A binder for this site on the Caudovirales tail fiber assembly protein from Serratia had to cover greasy side chains, including an exposed tryptophan, on loops that also presented polar backbone groups. Burying nonpolar surface is generally favorable, but burying a backbone carbonyl or amide without a hydrogen-bond partner has a cost.

Target sequence: MQHIKNLKRYTPEELFLGENVIYLQDDNGIDWYAAQKLFSPDTVKLAYDESGIICAINSDVSMLWPIGLSVIELNPTKLPKRCLANGEWVFDGKKVSQRIYSAEERMASAEARKNELLASAGKAVAPLQDAVDLDMATEAEKALLADWKKYRVTVNRLDMSAPEINWPVVPGL

Starting design, a 64-residue minibinder: MPSPKMREIYKMLPDVVKELKKKHPGLTVDQLFQKFMREVGSDGLNSLEKSYIYIKFYEAWEAA

Backbone model:
């Protein structure tokens, strides 16, 4: 089972893949493109960062380009079935587990979602409000405008520090 | 030569790199690159294609 640590940019003595390629070497000076041949075709390959967060997953190691990362191969049975390279999973040196977020991290993620929903609501409101202001709105447009405004008020008032946040249903769904 | 996916990536780089650099001032260019490639969905790109994108990413990062 191969484990390639801390791949970083370097310049090899011979540019065996040409000049328009960024070459990577691990802590032991092993070239990334050469190291790919050492991995088994039957394993899953994980690229993970300095905090252990999994950044890429592939059975074909040639599909990874892990600058600034480490790469390990695992038996596929050791990879949790729901594991994705989505920032929610970590490698601790032995096993893969779901990331545990602090209250601060959960609140920051919730705040980002709140800001996205407020921006989307603003985009929905703007043309409806213009139609109302110009006395051009249909009754359906007036009703939809009211729904979006209520939605936006509700989203804005949500408590992002709460352990569970009740996100309102998007209007028009 | 660049695939449609690579052309799409190249078009977004100036604005996206500027935003990533602003939003994450404590991250290195390599950390920002990995974050970008995860967000854009790079699963269909091989190691050499990703290396070529990195060159363009780094140029945009220096310019930002």
């Amino acid at each position: 089972m191969q484990h390639i640590k801390n791949l970083k940019r370097y310049t090899p003595e011979e540019l065996f893949l040409g000049e328009n390629v960024i070459y990577l070497q691990d802590d032991n000076g092993i070239d990334w493109y050469a190291a790919q041949k050492l991995f088994s075709p039957d394993t899953v390959k994980l690229a993970y960062d300095e905090s252990g967060i999994i950044c890429a997953i592939n059975s074909d190691v040639s599909m990874l380009w892990p600058i600034g990362l480490s790469v390990i191969e695992l038996n596929p049975t050791k990879l949790p079935k729901r594991c994705l390279a989505n920032g929610e999973w970590v490698f601790d040196g032995k096993k893969v587990s779901q990331r545990i977020y602090s209250a601060e991290e959960r609140m920051a993620s919730a705040e980002a979602r709140k800001n996205e929903l407020l921006a989307s609501a603003g985009k929905a409101v703007a043309p409806l409000q213009d139609a109302v202001d110009l006395d051009m709105a249909t009754e359906a447009e007036k009703a939809l405008l009211a729904d979006w405004k209520k939605y936006r008020v509700t989203v804005n008032r949500l408590d992002m520090s709460a352990p569970e946040i009740n996100w309102p249903v998007v209007p028009g769904l | 030569m660049p695939s449609p996916k690579m052309r799409e990536i190249y078009k977004m780089l100036p604005d996206v790199v500027k935003e990533l650099k602003k939003k994450h001032p404590g991250l290195t260019v390599d950390q920002l690159f990995q974050k970008f490639m995860r967000e854009v969905g790079s699963d269909g790109l091989n190691s050499l294609e990703k290396s070529y994108i990195y060159i363009k990413f780094y140029e945009a990062w220096e310019a930002a």

Nothing was measured in a laboratory, and every structure and outcome here came from computational prediction. All replacements were made in the binder, and target residues are identified as such.

At the start, the binder's second and third helices met around target Trp65 and Ile67. Phe33 and Tyr54 packed against both, while Gln34, Ser47, Lys50 and Ser51 hydrogen-bonded to the target's backbone.

## Round 1: positions 30, 50 and 51

Asp30Leu/Lys50Gln/Ser51Gln was predicted to stabilize the complex greatly and became the working design. Leucine offered target Ile67 a nonpolar neighbor in place of a carboxylate. Gln50 kept lysine's hydrogen bond to the backbone of target Met63, while the longer Gln51 kept serine's bond to the backbone of target Ile22 and also reached target Tyr33. Elsewhere, Arg38 gained packing on target Ile53 and Cys55, though Gln34 and Ser47 lost some backbone bonds. No single replacement could be credited.

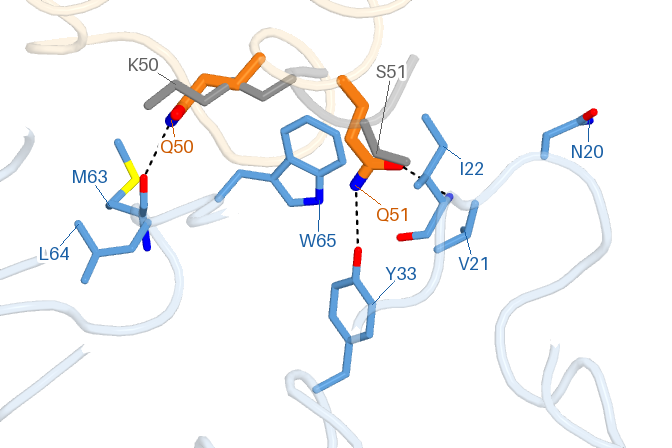
Ser51Gln and Lys50Gln near target Ile22, Tyr33, Met63 and Trp65, with old side chains gray, new ones orange and target residues blue. Throughout, dashed lines are the polar contacts of just the one model drawn; the text goes by what most predictions agree on, which may be fewer bonds.

## Round 2: positions 33, 45 and 54

A large destabilization was predicted for Phe33Ser/Leu45Phe/Tyr54Trp. Serine lost the packing that phenylalanine had made on target Trp65 and Ile67, possibly leaving that patch poorly covered. Trp54 retained tyrosine's partners, and position 45 stayed peripheral.

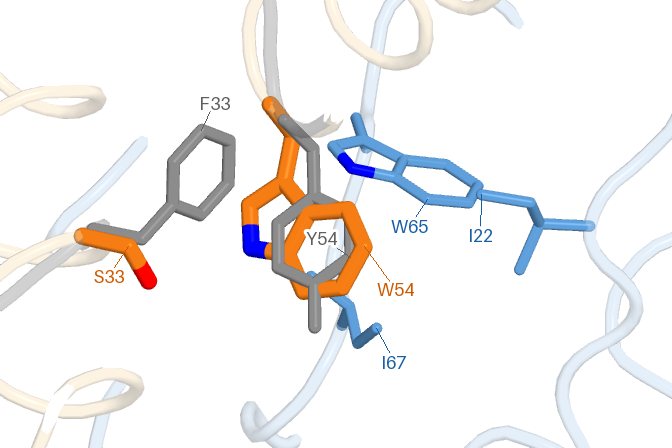
Tyr54Trp and Phe33Ser beside target Ile22, Trp65 and Ile67.

## Round 3: positions 33, 38 and 45

Phe33Tyr/Arg38Tyr/Leu45Thr was predicted to destabilize the complex severely. The binder's Tyr33 still packed on target Trp65 and Ile67, while Tyr38 left target Ile53 for the loop from Ala85 to Gly87. Ser47 and Gln50 even gained backbone bonds, so the contacts did not explain the loss.

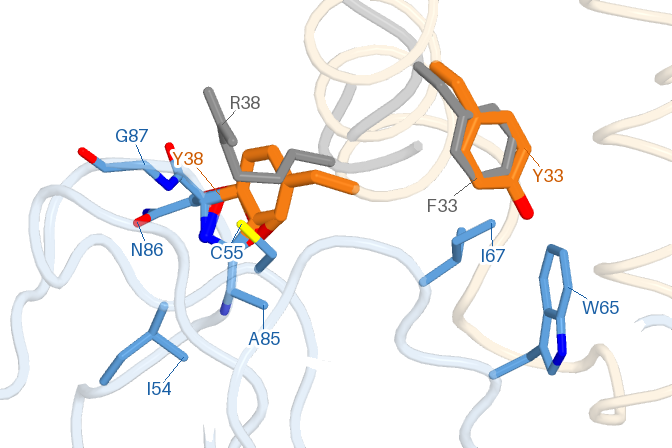
Arg38Tyr and Phe33Tyr with target Cys55, Trp65, Ile67 and Asn86.

## Round 4: positions 33, 51 and 55

With Phe33Leu/Gln51Tyr/Ile55Val, the complex was predicted to be far less stable, and the binder could not be placed reliably. Gln51 had bonded to target Ile22 and Tyr33, an arrangement that a bulky, rigid ring might not reproduce. The other two replacements shrank nonpolar side chains at the interface.

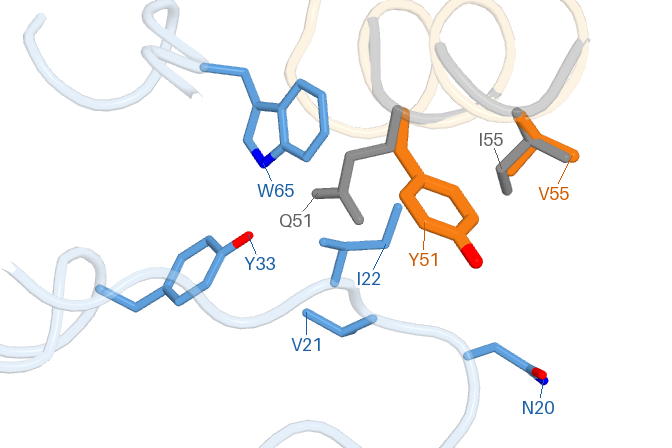
Gln51Tyr and Ile55Val laid onto the earlier pose, near target Ile22, Tyr33 and Trp65.

## Round 5: positions 34, 42 and 48

Gln34Asn/Ser42Thr/Leu48Arg was predicted to stabilize the complex, and all three replacements were carried forward. Asn34 kept the bond to the backbone of target Ile67 and the packing on target Leu69, perhaps at a lower cost in flexibility because it is shorter. Thr42 only grazed the target, and Arg48 made no lasting contact. Meanwhile, Gln51 traded its bond to target Tyr33 for one to the backbone of target Asn20 and packed on target Val21. The gain may therefore have been partly indirect.

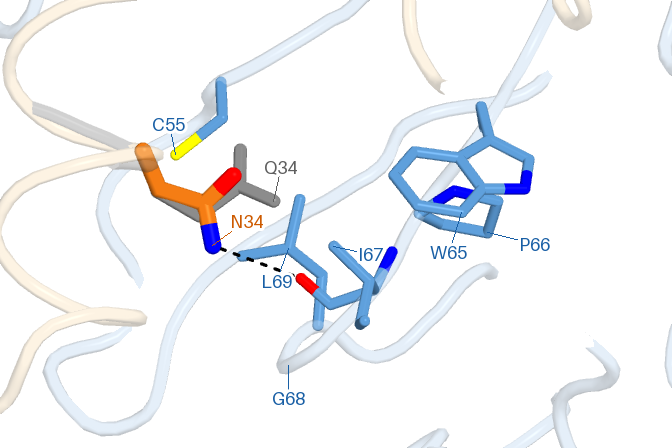
Gln34Asn beside target Ile67, Gly68 and Leu69.

## Round 6: positions 34, 50 and 51

Asn34Ile/Gln50Val/Gln51His was predicted to destabilize the complex sharply, leaving no dependable pose. All three original amides had hydrogen-bonded to target backbone. Isoleucine and valine side chains cannot do so, and histidine has a different geometry, which plausibly explained the loss.

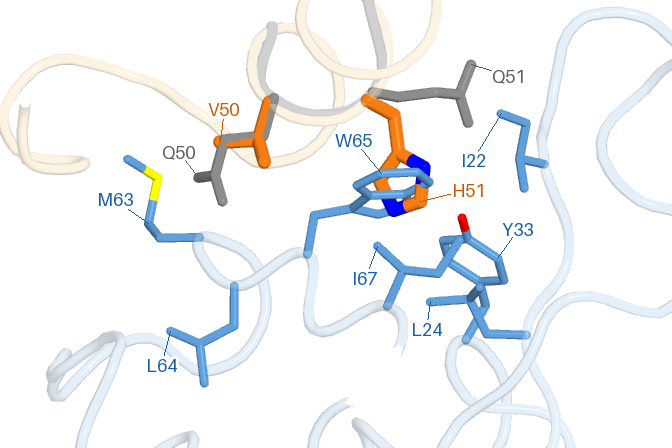
Gln51His and Gln50Val laid onto the earlier pose, near target Ile22, Met63 and Trp65.

## Round 7: positions 47, 50 and 55

For Ser47Gly/Gln50Asp/Ile55Ser, the prediction was a much less stable complex in a different pose. The bonds from positions 47 and 50 to the backbone of target Ser62 and Met63 disappeared, as did Ile55's packing on target Ile22. Aspartate cannot normally donate a hydrogen bond, and glycine tends to loosen helices, so several causes were possible.

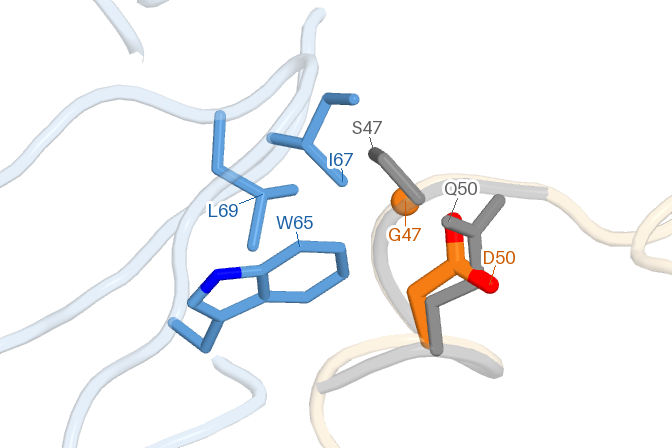
Gln50Asp and Ser47Gly near target Trp65, Ile67 and Leu69, with the old binder laid onto the new pose.

## Round 8: positions 34, 38 and 46

Asn34Lys/Arg38Lys/Asn46Phe brought a large predicted destabilization, and the binder's placement became uncertain. In the working design, Arg38 formed a salt bridge with target Asp49, and Asn46 rested on target Met63. Lys38 preserved the charge, so the long lysine at 34 or the ring at 46 may have mattered more.

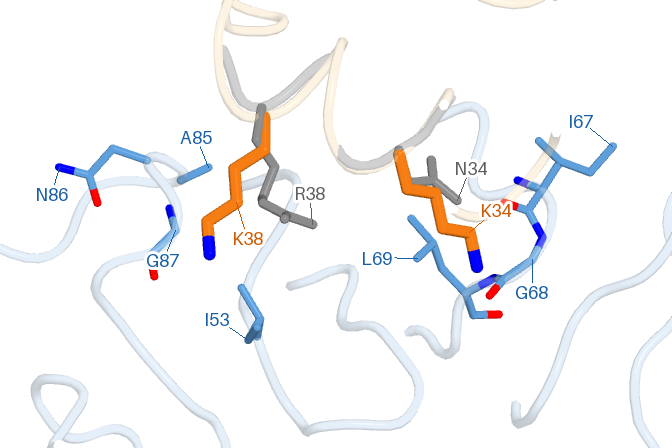
Arg38Lys and Asn34Lys laid onto the earlier pose, near target Ile53, Ile67 and Leu69.

## Round 9: positions 38, 51 and 55

Arg38Ile/Gln51Glu/Ile55Leu was predicted to leave stability about the same and was not adopted. Ile38 gave up the salt bridge but packed on target Cys55, Asn86 and Gly87, suggesting that the charge was dispensable. Glu51 kept the backbone bond to target Ile22 while losing the one to target Asn20, and Leu55 took over isoleucine's packing.

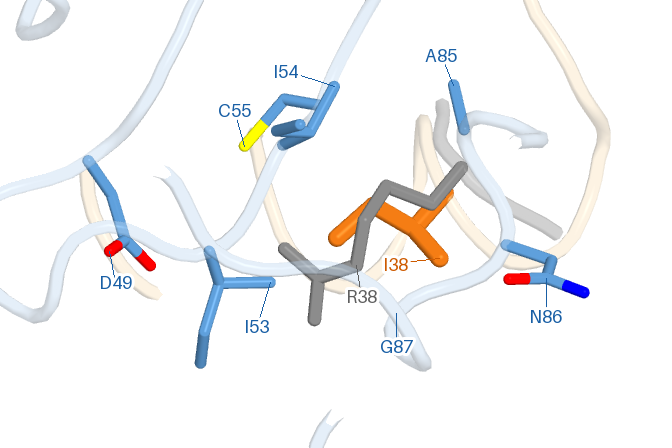
Arg38Ile among target Asp49, Cys55, Asn86 and Gly87.

## Round 10: positions 46, 47 and 54

Asn46Gln/Ser47Phe/Tyr54Phe was predicted to destabilize the complex heavily. In a changed pose, Gln46 lost contact, Phe47 lay against target Ile67 through Leu69, and Phe54 moved to target Met63 through Trp65. The small Ser47 had sat close against target Ser62 and Trp65, where a ring may not have fitted.

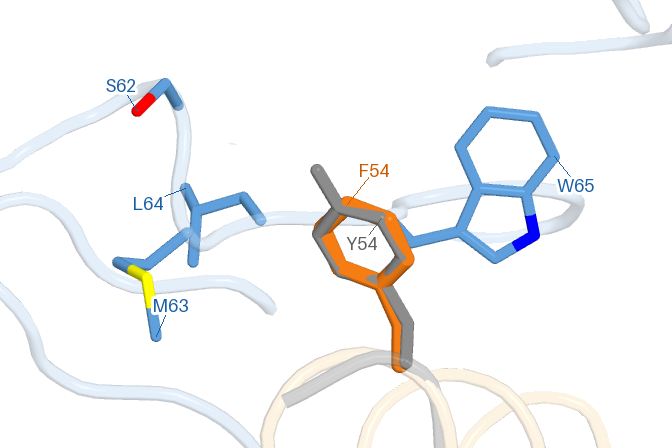
Tyr54Phe near target Met63, Leu64 and Trp65, with the old binder laid onto the new pose.

## Round 11: positions 45, 46 and 54

Predicted stability fell steeply with Leu45Met/Asn46Asp/Tyr54Trp. The binder shifted, and neither loop position still touched target Met63. Trp54 bonded to that residue's backbone but left target Ile22 and Ile67. Tryptophan had kept those partners in round 2, so its size alone did not explain the shift.

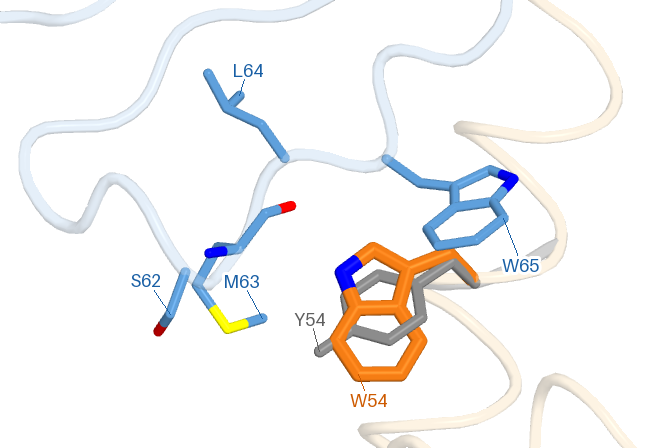
Tyr54Trp near target Met63, Leu64 and Trp65, with the old binder laid onto the new pose.

## Round 12: positions 30, 42 and 50

Leu30Phe/Thr42Ile/Gln50Val was predicted to make the complex much less stable. The binder settled differently, with position 30 moving from target Ile67 to Trp65. Val50 packed on both but made no bond to the backbone of target Met63. Added nonpolar surface apparently did not compensate.

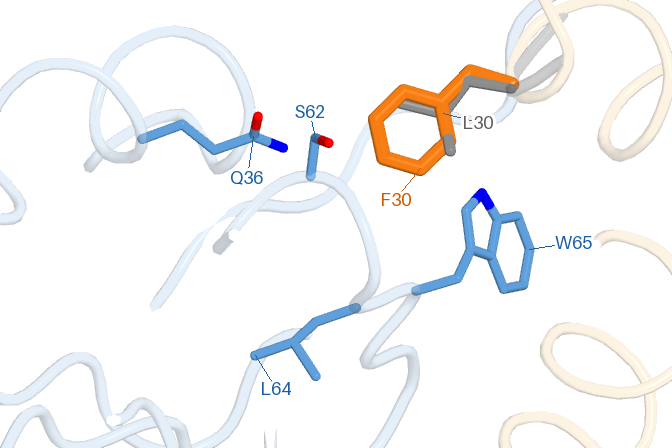
Leu30Phe near target Leu64 and Trp65, with the old binder laid onto the new pose.

## Round 13: positions 30, 31 and 38

The prediction for Leu30Arg/Gln31Glu/Arg38Leu was a major destabilization. Gln31 had hydrogen-bonded to target Glu50, whereas Glu31, possibly repelled by the like charge, made no stable contact. In the altered pose, Arg30 bonded to the backbone of target Ser62, and Leu38 lay on target Asn20 and Ile22, away from its former strand.

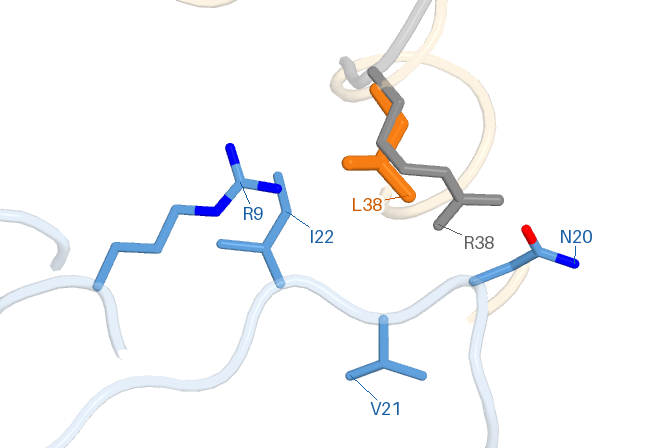
Arg38Leu near target Asn20, Val21 and Ile22, with the old binder laid onto the new pose.

## Round 14: positions 34, 47 and 51

Asn34Trp/Ser47Leu/Gln51Val was predicted to destabilize the complex greatly, and no convincing pose emerged. Three polar residues that had bonded to the backbone of target Ile67, Ser62, Asn20 and Ile22 became largely nonpolar. Those backbone groups may have been left without partners.

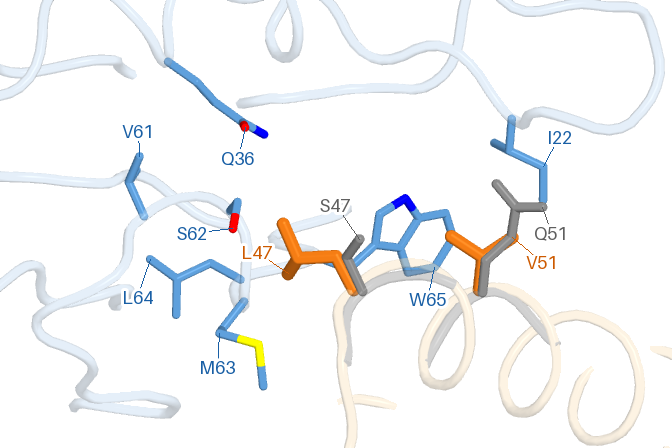
Gln51Val and Ser47Leu laid onto the earlier pose, near target Ile22, Ser62 and Trp65.

## Round 15: positions 31, 50 and 54

Under Gln31Lys/Gln50Tyr/Tyr54Leu, predicted stability dropped sharply and the binding geometry was unresolved. Lysine might have suited target Glu50, but the variant also removed the amide that bonded to target Met63 and the ring that spanned target Ile22, Trp65 and Ile67.

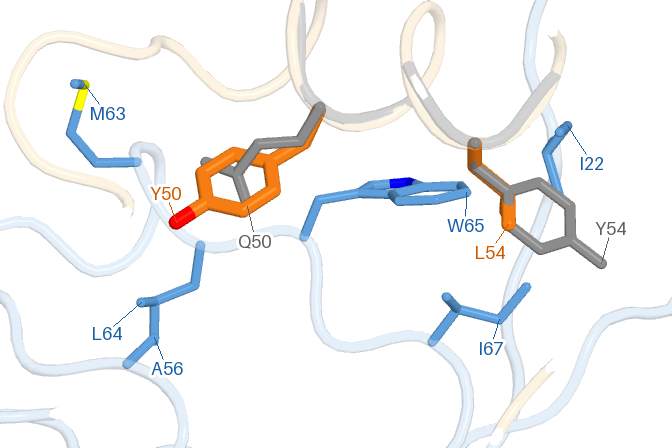
Tyr54Leu and Gln50Tyr laid onto the earlier pose, near target Ile22, Met63, Trp65 and Ile67.

## Round 16: positions 23, 38 and 54

Lys23Pro/Arg38Leu/Tyr54Glu was predicted to be strongly destabilizing, with no trustworthy placement. Glutamate put a charge where tyrosine had covered nonpolar surface, and Leu38 could not pair with target Asp49. Lys23 had made no regular target contact, but proline could have disturbed the first helix.

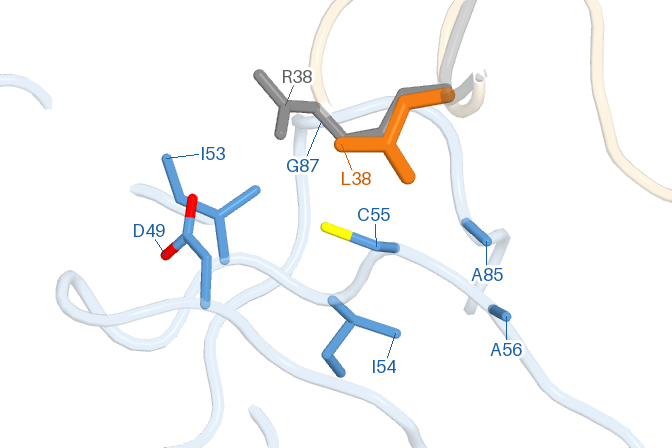
Arg38Leu laid onto the earlier pose, near target Asp49, Ile53 and Cys55.

## Round 17: positions 4, 34 and 46

Pro4Lys/Asn34Gln/Asn46Ser was predicted to destabilize the complex. The pose changed, taking Gln34 from target Ile67 to bonds with target Ile22 and Tyr33, and Ser46 lost contact with target Met63. Position 4 stayed off the interface. Glutamine at 34 had supported the original pose earlier, so it was probably not the sole cause.

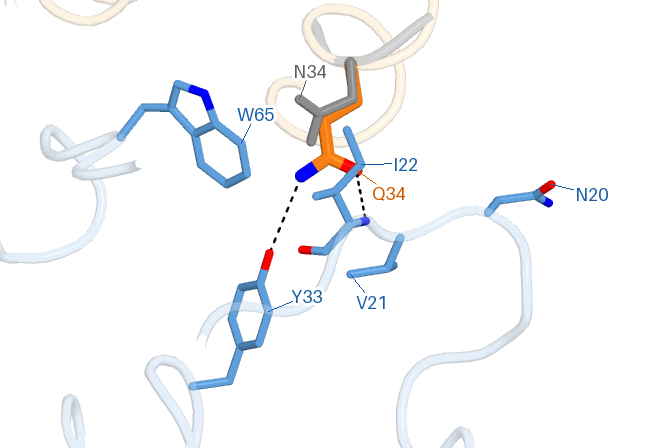
Asn34Gln near target Ile22, Tyr33 and Trp65, with the old binder laid onto the new pose.

## Round 18: positions 30, 33 and 38

Little change in stability was predicted for Leu30Glu/Phe33Leu/Arg38Met, and the working design stood. Glu30 still packed on target Ile67, and Met38 kept target Ile53 and Cys55 without a salt bridge. Leu33 only brushed target Ile67, suggesting that lost packing at this position did not by itself explain round 2.

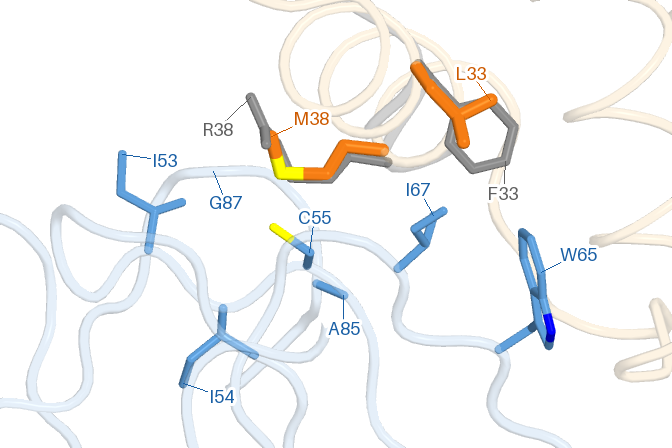
Arg38Met and Phe33Leu with target Ile53, Cys55, Trp65 and Ile67.

## What the predictions favored

The best design was that of round 5, carrying Asp30Leu/Gln34Asn/Ser42Thr/Leu48Arg/Lys50Gln/Ser51Gln. Its interface was modelled with confidence, and its complex was predicted to be far more stable than the starting one.

Final sequence: MPSPKMREIYKMLPDVVKELKKKHPGLTVLQLFNKFMREVGTDGLNSREQQYIYIKFYEAWEAA

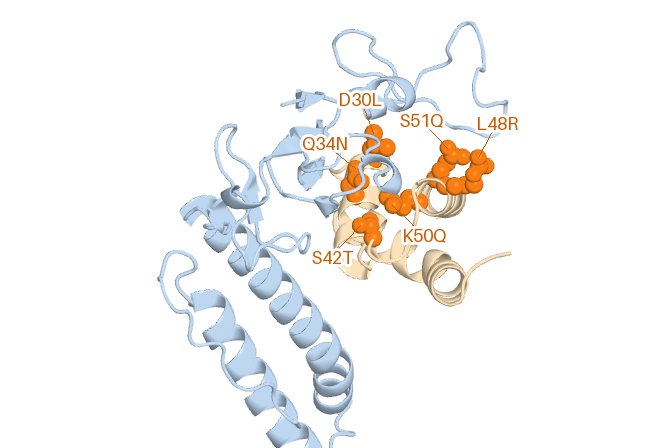
The final complex, with the target pale blue, the binder pale orange and side chains that differ from the start as orange spheres.

Because replacements always came in groups, preferences at single positions remained inferences. The predictions favored nonpolar cover over target Ile22, Trp65 and Ile67, centered on Tyr54 and supported by Phe33 and by isoleucine or leucine at 55. Around it they favored polar residues that reached the target's backbone: Asn34 to Ile67, a small Ser47 to Ser62, Gln50 to Met63, and Gln51 to Asn20 and Ile22. Gln31 at target Glu50 and Asn46 at target Met63 completed the rim.

There was some latitude, since glutamate at 30 or 51, leucine at 33, and isoleucine or methionine at 38 appeared in variants with little predicted change. The predictions disfavored every combination that replaced Tyr54, and every one that put a nonpolar or aromatic side chain at 34, 47, 50 or 51, where the target's backbone appeared to need a polar partner.